The target is a Cache domain-containing protein from Candidatus Venteria ishoeyi.

Target sequence: MRHSIPMKLAWGVLLFLCTNSAWANETPKAMRVFTERYLQETAKHETFVLAVQTQNTLQTSLTSIKQQDTTWRNTPGIDSFMWDLMRNDCALILFNLQQIYPFISEAFVMDQQGALVCLTYKTTDYWQGDEAKFTESYRNGQGAIYYSDAKYDLSTDEIMIQISVPVMSETDAIGVIMFGISLDRWERR

Starting minibinder sequence: SVDAIAERIERRLSPRGRRAFKQLFRMFREFIRTKAGRGEASEEVTEEEFEDFLEYFQRFLESQ

Structure prediction before any mutation:
Amino acid sequence: MRHSIPMKLAWGVLLFLCTNSAWANETPKAMRVFTERYLQETAKHETFVLAVQTQNTLQTSLTSIKQQDTTWRNTPGIDSFMWDLMRNDCALILFNLQQIYPFISEAFVMDQQGALVCLTYKTTDYWQGDEAKFTESYRNGQGAIYYSDAKYDLSTDEIMIQISVPVMSETDAIGVIMFGISLDRWERR
Amino acid sequence: SVDAIAERIERRLSPRGRRAFKQLFRMFREFIRTKAGRGEASEEVTEEEFEDFLEYFQRFLESQ
Repeated sequence: MRHSIPMKLAWGVLLFLCTNSAWANETPKAMRVFTERYLQETAKHETFVLAVQTQNTLQTSLTSIKQQDTTWRNTPGIDSFMWDLMRNDCALILFNLQQIYPFISEAFVMDQQGALVCLTYKTTDYWQGDEAKFTESYRNGQGAIYYSDAKYDLSTDEIMIQISVPVMSETDAIGVIMFGISLDRWERR
Repeated sequence: SVDAIAERIERRLSPRGRRAFKQLFRMFREFIRTKAGRGEASEEVTEEEFEDFLEYFQRFLESQ
């Protein structure tokens, strides 16, 4: 009679799973310092503030935003609406940041409702307003820095942390910028 | 061809500029391919479309 799995192998698998779980709970200290010194300051750039204010001024209904989200989710490839958000002045700043900091694998800006203002690459959703990367940073206009747990991203085959920074106008958050940080590239910076 | 012209432009760019050019041009090609799927363009980037991309890329360079 043979055992299907040796006890030593089963213990090793258990330790591996526990270790991965513990890693998912902490943001590296250097990454928090980088965020506070550079990303938070970057979010004050006039181009982001203007782009977000302009979109907020449109007062697009949530119903229209959700209709656009449905269209976005069902559109294969990059249509004209998506391309316009990838080529505006706001998006150009994000692309420049990716060249300066190659560990930023994606980034996008959201208005006060969580609708995209600009982005570096197509997201699954146009509307982000019910997700932690928006709500925990916007905080109904209070503004806060949000750090996600580390998460494996199947599409990029990378472990990623999402960092959200509020776009501030005076004392109010008017929108949010999300930065996707590749942990592997961060460690090799 | 457009590809040959793109390669010549890339050789004149800094390493950072070359990475940006490749990333942005790949996205532009996907945009053109999406239009082709709707019958609004060919799958190949035309010289006219490439000129539009270069105007966009020039804006990127000037925004730095």

All structures and binding effects here are computed predictions that experiments would have to confirm.

## Position 38

The binder's R38 only grazes the target's D79. What does swapping R to Y at position 38 do?

Result: The swap is predicted to be harmful, so the starting design remains the current lead. Y38 just brushes target G77, while binder E30 leaves G77 and hydrogen bonds to target Y121. Losing a positive charge near the acidic D79 may be the cost.

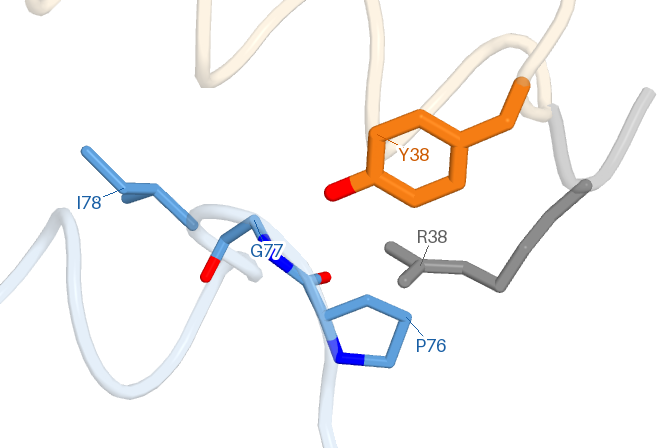
R to Y at position 38, with the old binder laid onto the new pose, the old side chain in gray, the new in orange and target P76, G77 and I78 in blue. Dashes in these pictures mark polar contacts in a single prediction; some don't hold up in repeat predictions, and the text doesn't count them.

## Positions 27 and 31

Binder M27 rests against target W83, M86 and F95, and binder F31 against I78, D79, S80 and W83. What happens with M to Q at position 27 and F to T at position 31?

Result: This pair is predicted to be very harmful, and the mutant cannot be placed reliably on the target. Polar side chains probably suit this largely hydrophobic patch poorly, though neither swap can be blamed individually.

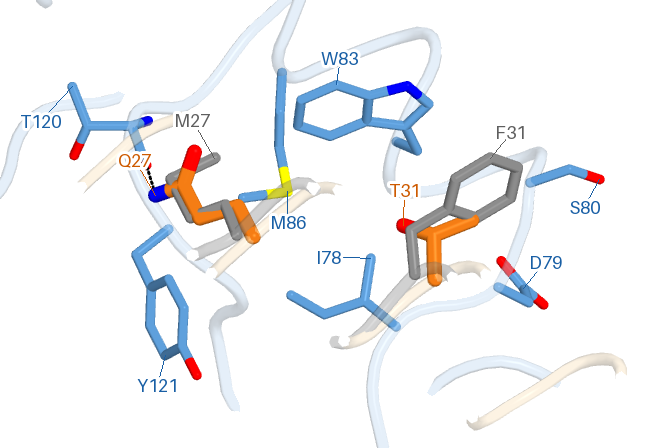
M to Q at position 27 and F to T at position 31, with target I78, W83 and M86.

## Positions 20 and 34

Binder A20 touches target Q99, while binder T34 lies against target I78 and hydrogen bonds to its backbone. How do A to S at position 20 and T to V at position 34 fare?

Result: Together they are predicted to be very harmful, leaving no trustworthy model of the complex. Valine resembles threonine in shape but lacks its hydrogen-bonding hydroxyl, which may matter, although the serine could also contribute.

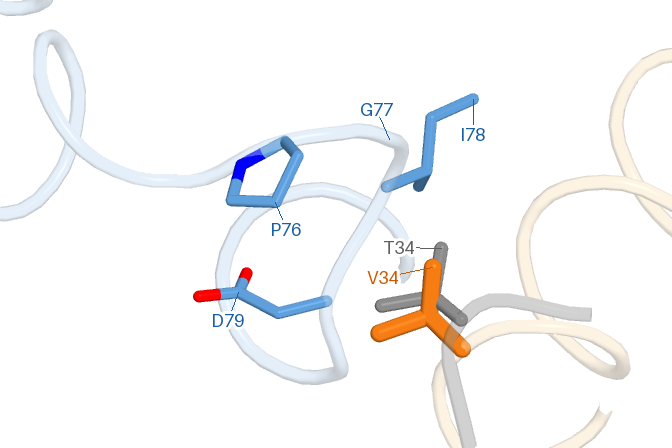
T to V at position 34, with target G77, I78 and D79.

## Positions 27 and 31 again

Binder M27 and F31 both contact target W83. What about M to E at position 27 with F to V at position 31?

Result: The combination is predicted to be severely harmful, and no dependable binding arrangement emerges. A charge among hydrophobic residues is probably costly, and valine may be too small to replace the ring.

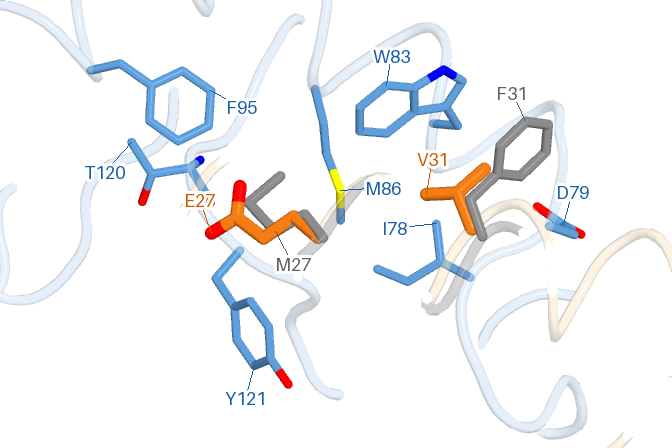
M to E at position 27 and F to V at position 31, laid onto the earlier design's pose, with target I78, W83, M86 and F95.

## Positions 23 and 31

Binder Q23 touches target F95 and hydrogen bonds to Q98 and Q99, while binder F31 covers target I78 and W83. What follows from Q to W at position 23 and F to I at position 31?

Result: These swaps are predicted to be very harmful, with the binder's placement left uncertain. Tryptophan may disrupt the glutamine's hydrogen bonds, and branched isoleucine may fit poorly where a flat ring lay.

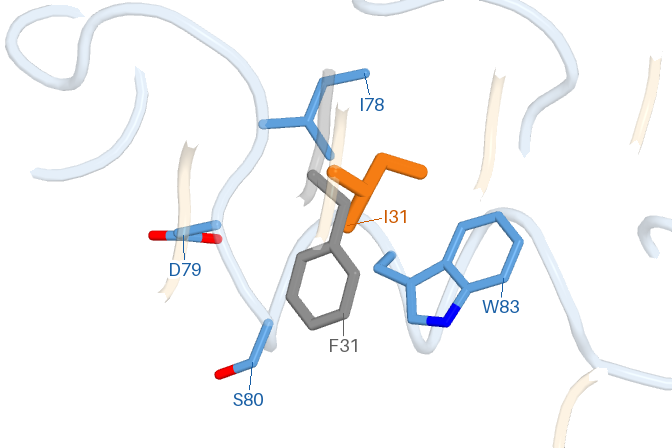
F to I at position 31, with target I78, D79, S80 and W83.

## Positions 19 and 24

Binder R19 hydrogen bonds to the backbone of target Q99, and binder L24 meets target F95. What is the effect of R to S at position 19 with L to W at position 24?

Result: It is predicted to be harmful. S19 hardly reaches Q99, and W24 sits against target W83 and R87 instead of F95. Binder M27 and Y56 both lose W83, suggesting that the bulky ring displaces existing packing.

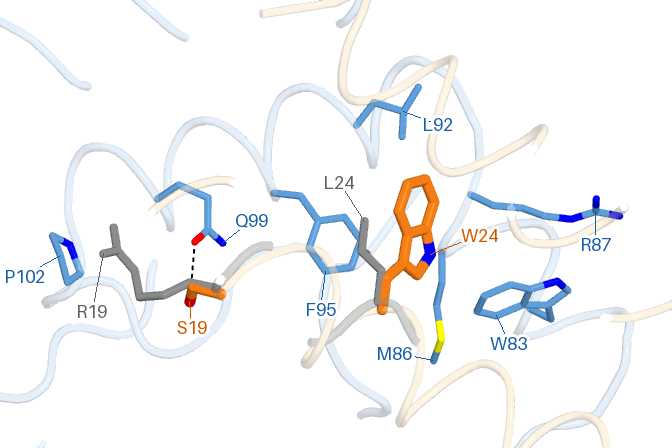
R to S at position 19 and L to W at position 24, with target W83, R87, F95 and Q99.

## Position 19

What if the only swap is R to Y at position 19, replacing the arginine that bonds to the backbone of target Q99?

Result: This is predicted to be highly harmful, and no convincing complex is modelled. A rigid ring may be unable to mimic arginine's long, flexible reach, but there are no reliable contacts to explain so large an effect.

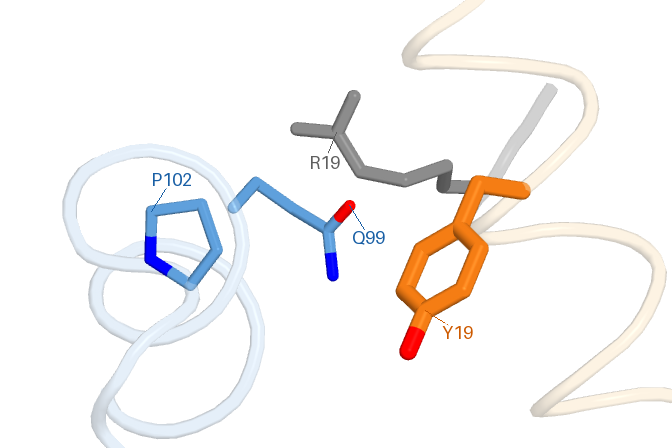
R to Y at position 19, with target Q99 and P102.

## Positions 16 and 19

Binder R16 lies along target Q99 and I100, near the backbone bond from binder R19. How does a mutant with R to L at position 16 and R to T at position 19 compare?

Result: The change is predicted to be harmful. L16 keeps Q99 but loses I100, T19 only skims Q99, and binder Y56 loses its contacts with target W83 and M86. The shorter side chains probably cover this end of the site less well.

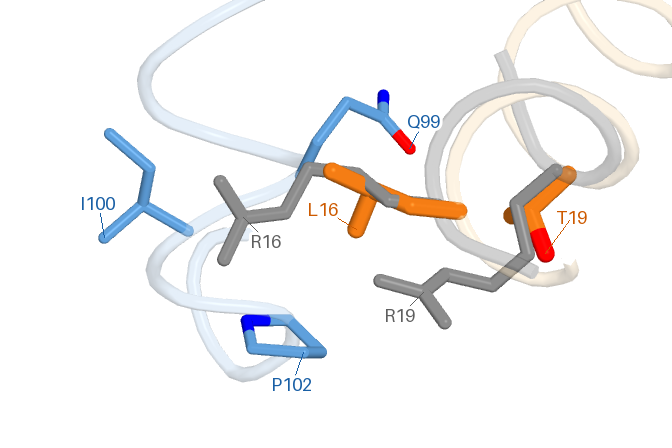
R to L at position 16 and R to T at position 19, with target Q99, I100 and P102.

## Position 63

S63, on the binder's third helix, touches target L92. What comes of S to W at position 63?

Result: The swap is predicted to be harmless but brings no clear gain, so it is not kept. W63 retains L92 and adds target T47, D89 and I93. Touching more of the target does not necessarily improve a design.

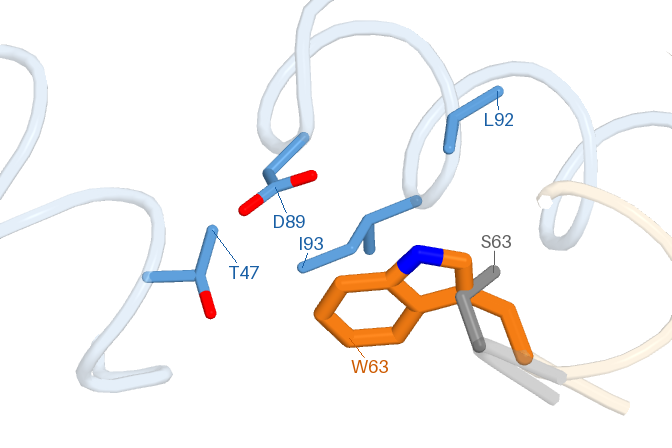
S to W at position 63, with target T47, D89, L92 and I93.

## Position 16

Given that binder R16 contacts target Q99 and I100, what does R to F at position 16 do?

Result: It is predicted to be harmful. F16 holds only Q99, and contacts shift elsewhere, with binder M27 losing target F95 and binder Y56 losing target W83. Like leucine, phenylalanine misses I100, so arginine's length may be what counts.

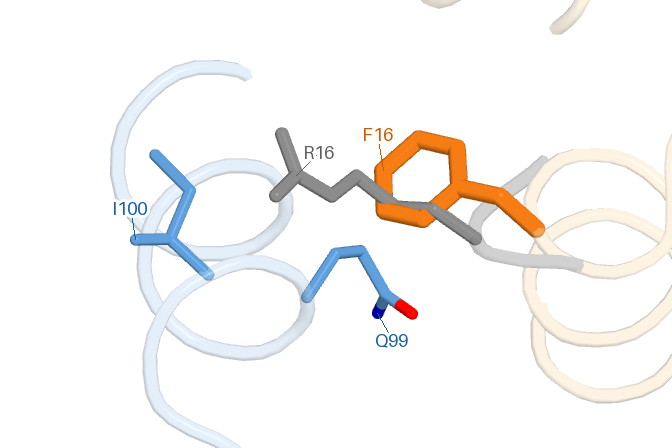
R to F at position 16, with target Q99 and I100.

## Position 56

Y56, on the binder's third helix, nestles against target W83, R87 and L92 and hydrogen bonds to the backbone of M86. What happens with Y to F at position 56?

Result: The swap is predicted to be helpful, and this mutant becomes the current lead. F56 keeps the same packing partners without the hydrogen bond. Perhaps that bond did not repay the cost of pulling a hydroxyl out of water into a mostly hydrophobic spot.

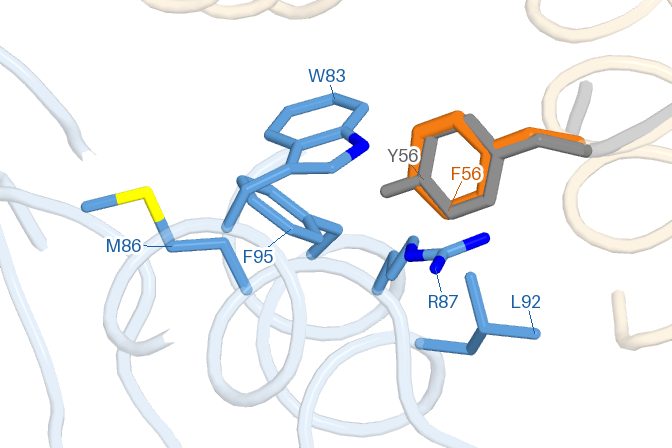
Y to F at position 56, with target W83, M86, R87 and L92.

## Positions 19 and 23

In the current lead, R19 only brushes target Q99, while binder Q23 touches target F95 and hydrogen bonds to Q98. How do R to L at position 19 and Q to E at position 23 fare?

Result: They are predicted to be harmful. Neither new residue keeps a lasting contact with the target, and binder A20 loses Q99. Glutamate lacks glutamine's hydrogen bond donor and brings a charge near F95, which may explain part of the loss.

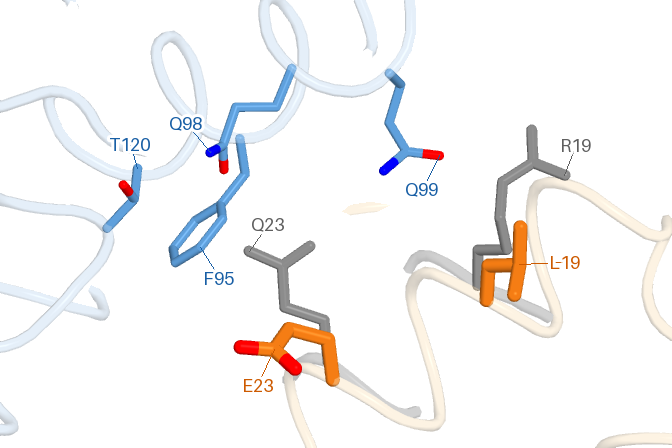
R to L at position 19 and Q to E at position 23, with target F95, Q98 and Q99.

## Position 27

M27, on the binder's second helix, sits among target W83, M86 and F95. What does M to R at position 27 bring?

Result: This swap is predicted to be harmful. R27 lies against target M86, F95 and Y121 and hydrogen bonds to Q98 and the backbone of T120. It gives up W83, however, and binder Q23 loses its own bond to Q98. In this sequence, such losses may outweigh the gains.

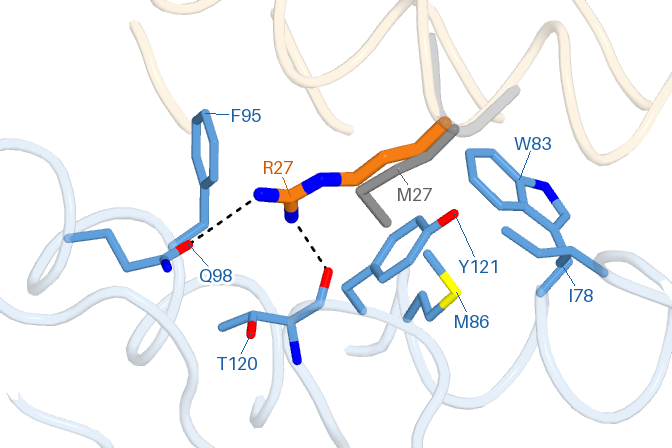
M to R at position 27, with target W83, M86, Q98, T120 and Y121.

## Position 20

Binder A20 rests against target Q99. What does A to S at position 20 do by itself?

Result: It is predicted to be harmful, even though S20 hydrogen bonds to Q99. The new bond may be worth less than the interactions with water that both partners give up, and serine also favors a helix less than alanine does.

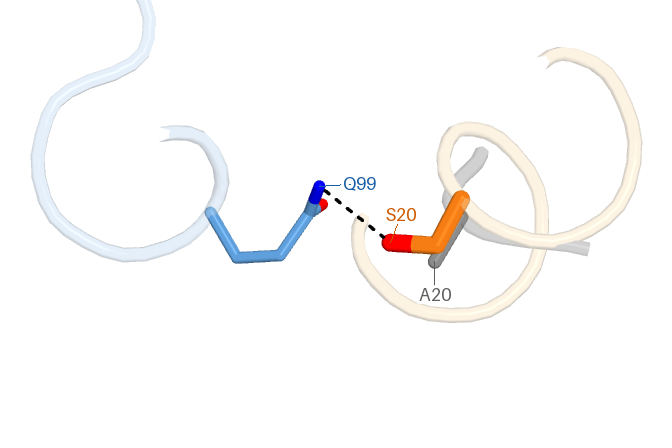
A to S at position 20, with target Q99.

## Positions 17 and 27

Binder G17 has no consistent target contact, while binder M27 meets target W83, M86 and F95. What if G to Y at position 17 accompanies M to R at position 27?

Result: The pairing is predicted to be harmful. Y17 finds no stable partner on the target. R27 again bonds to target Q98 and the T120 backbone, while binder Q23 loses both F95 and Q98, possibly through competition with the arginine.

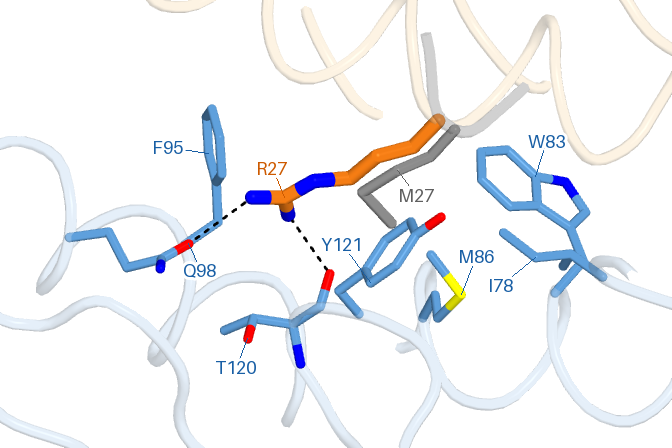
M to R at position 27, with target F95, Q98, T120 and Y121.

## Positions 22 and 60

Binder K22 makes no lasting target contact, whereas binder F60 lies across target L92, F95 and N96. What follows from K to N at position 22 and F to H at position 60?

Result: These swaps are predicted to be very harmful. N22 stays off the target, and H60 keeps only F95. The smaller, more polar ring is the likelier cause, although asparagine could also weaken the binder's helix.

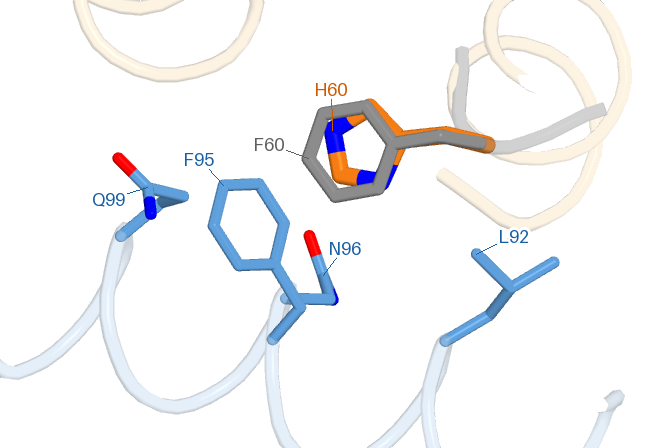
F to H at position 60, with target L92, F95 and N96.

## Positions 19 and 31

Binder R19 lightly touches target Q99, and binder F31 contacts target I78, D79, S80 and W83. How does R to K at position 19 with F to I at position 31 turn out?

Result: The change is predicted to be severely harmful, with no reliable placement on the target. Every mutant replacing F31 has fared this way, which suggests that the ring matters, though each also carries another swap.

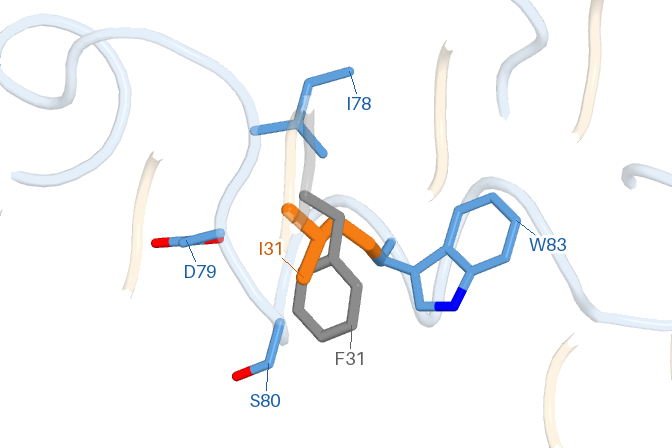
F to I at position 31, with target I78, D79, S80 and W83.

## Positions 27 and 49

Binder M27 contacts target W83, M86 and F95, while E49, on the binder's third helix, has no regular target partner. What about M to R at position 27 with E to H at position 49?

Result: The pair is predicted to be helpful, and this mutant becomes the current lead. R27 lies against target M86 and Y121 and bonds to the T120 backbone, while binder E30 packs against Y121 and hydrogen bonds to it. Since R27 alone is predicted to be harmful, the swap at 49 appears to make the difference. H49 has no persistent target contact, so the contacts do not explain why.

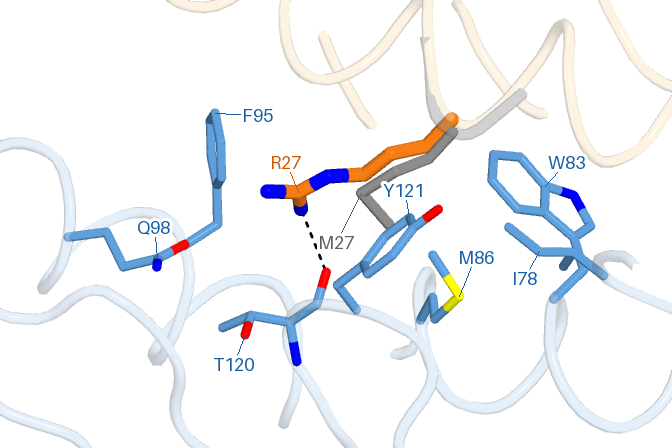
M to R at position 27, with target M86, T120 and Y121.

## Which design is best overall?

The best design carries Y to F at position 56, M to R at position 27 and E to H at position 49. It is predicted to be far better than the start, with a confidently modelled interface.

Final sequence: SVDAIAERIERRLSPRGRRAFKQLFRRFREFIRTKAGRGEASEEVTEEHFEDFLEFFQRFLESQ

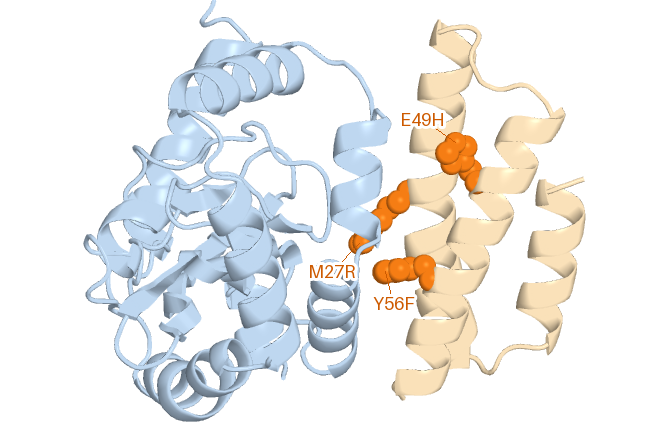
The whole final complex, with the target in pale blue, the binder in pale orange and the side chains that differ from the start as orange spheres.

## What does this target want from a binder?

The predictions favor a hydrophobic, largely aromatic face over target I78, W83, L92 and F95. Binder F28, F31 and F53 meet W83, F56 and F60 meet L92, and A20, Q23, L24 and F60 gather around F95. Phenylalanine is preferred to tyrosine at 56, and alanine to serine at 20. Support for phenylalanine at 31 and 60, glutamine at 23 and threonine at 34 comes only from paired swaps.

Polar contacts border that face: binder T34 with the backbone of target I78, binder E30 with target Y121, and binder R59 in a salt bridge with target D89. Arginine at 27 reaches the target's T120 backbone but is favored only alongside H49, which is never tried alone. Arginine also remains preferred at 16 and 19, although neither is a firm contact in the final model.

The predictions argue against shrinking the binder's rings at 31 and 60, putting tryptophan at 24, or trading established packing for an extra hydrogen bond.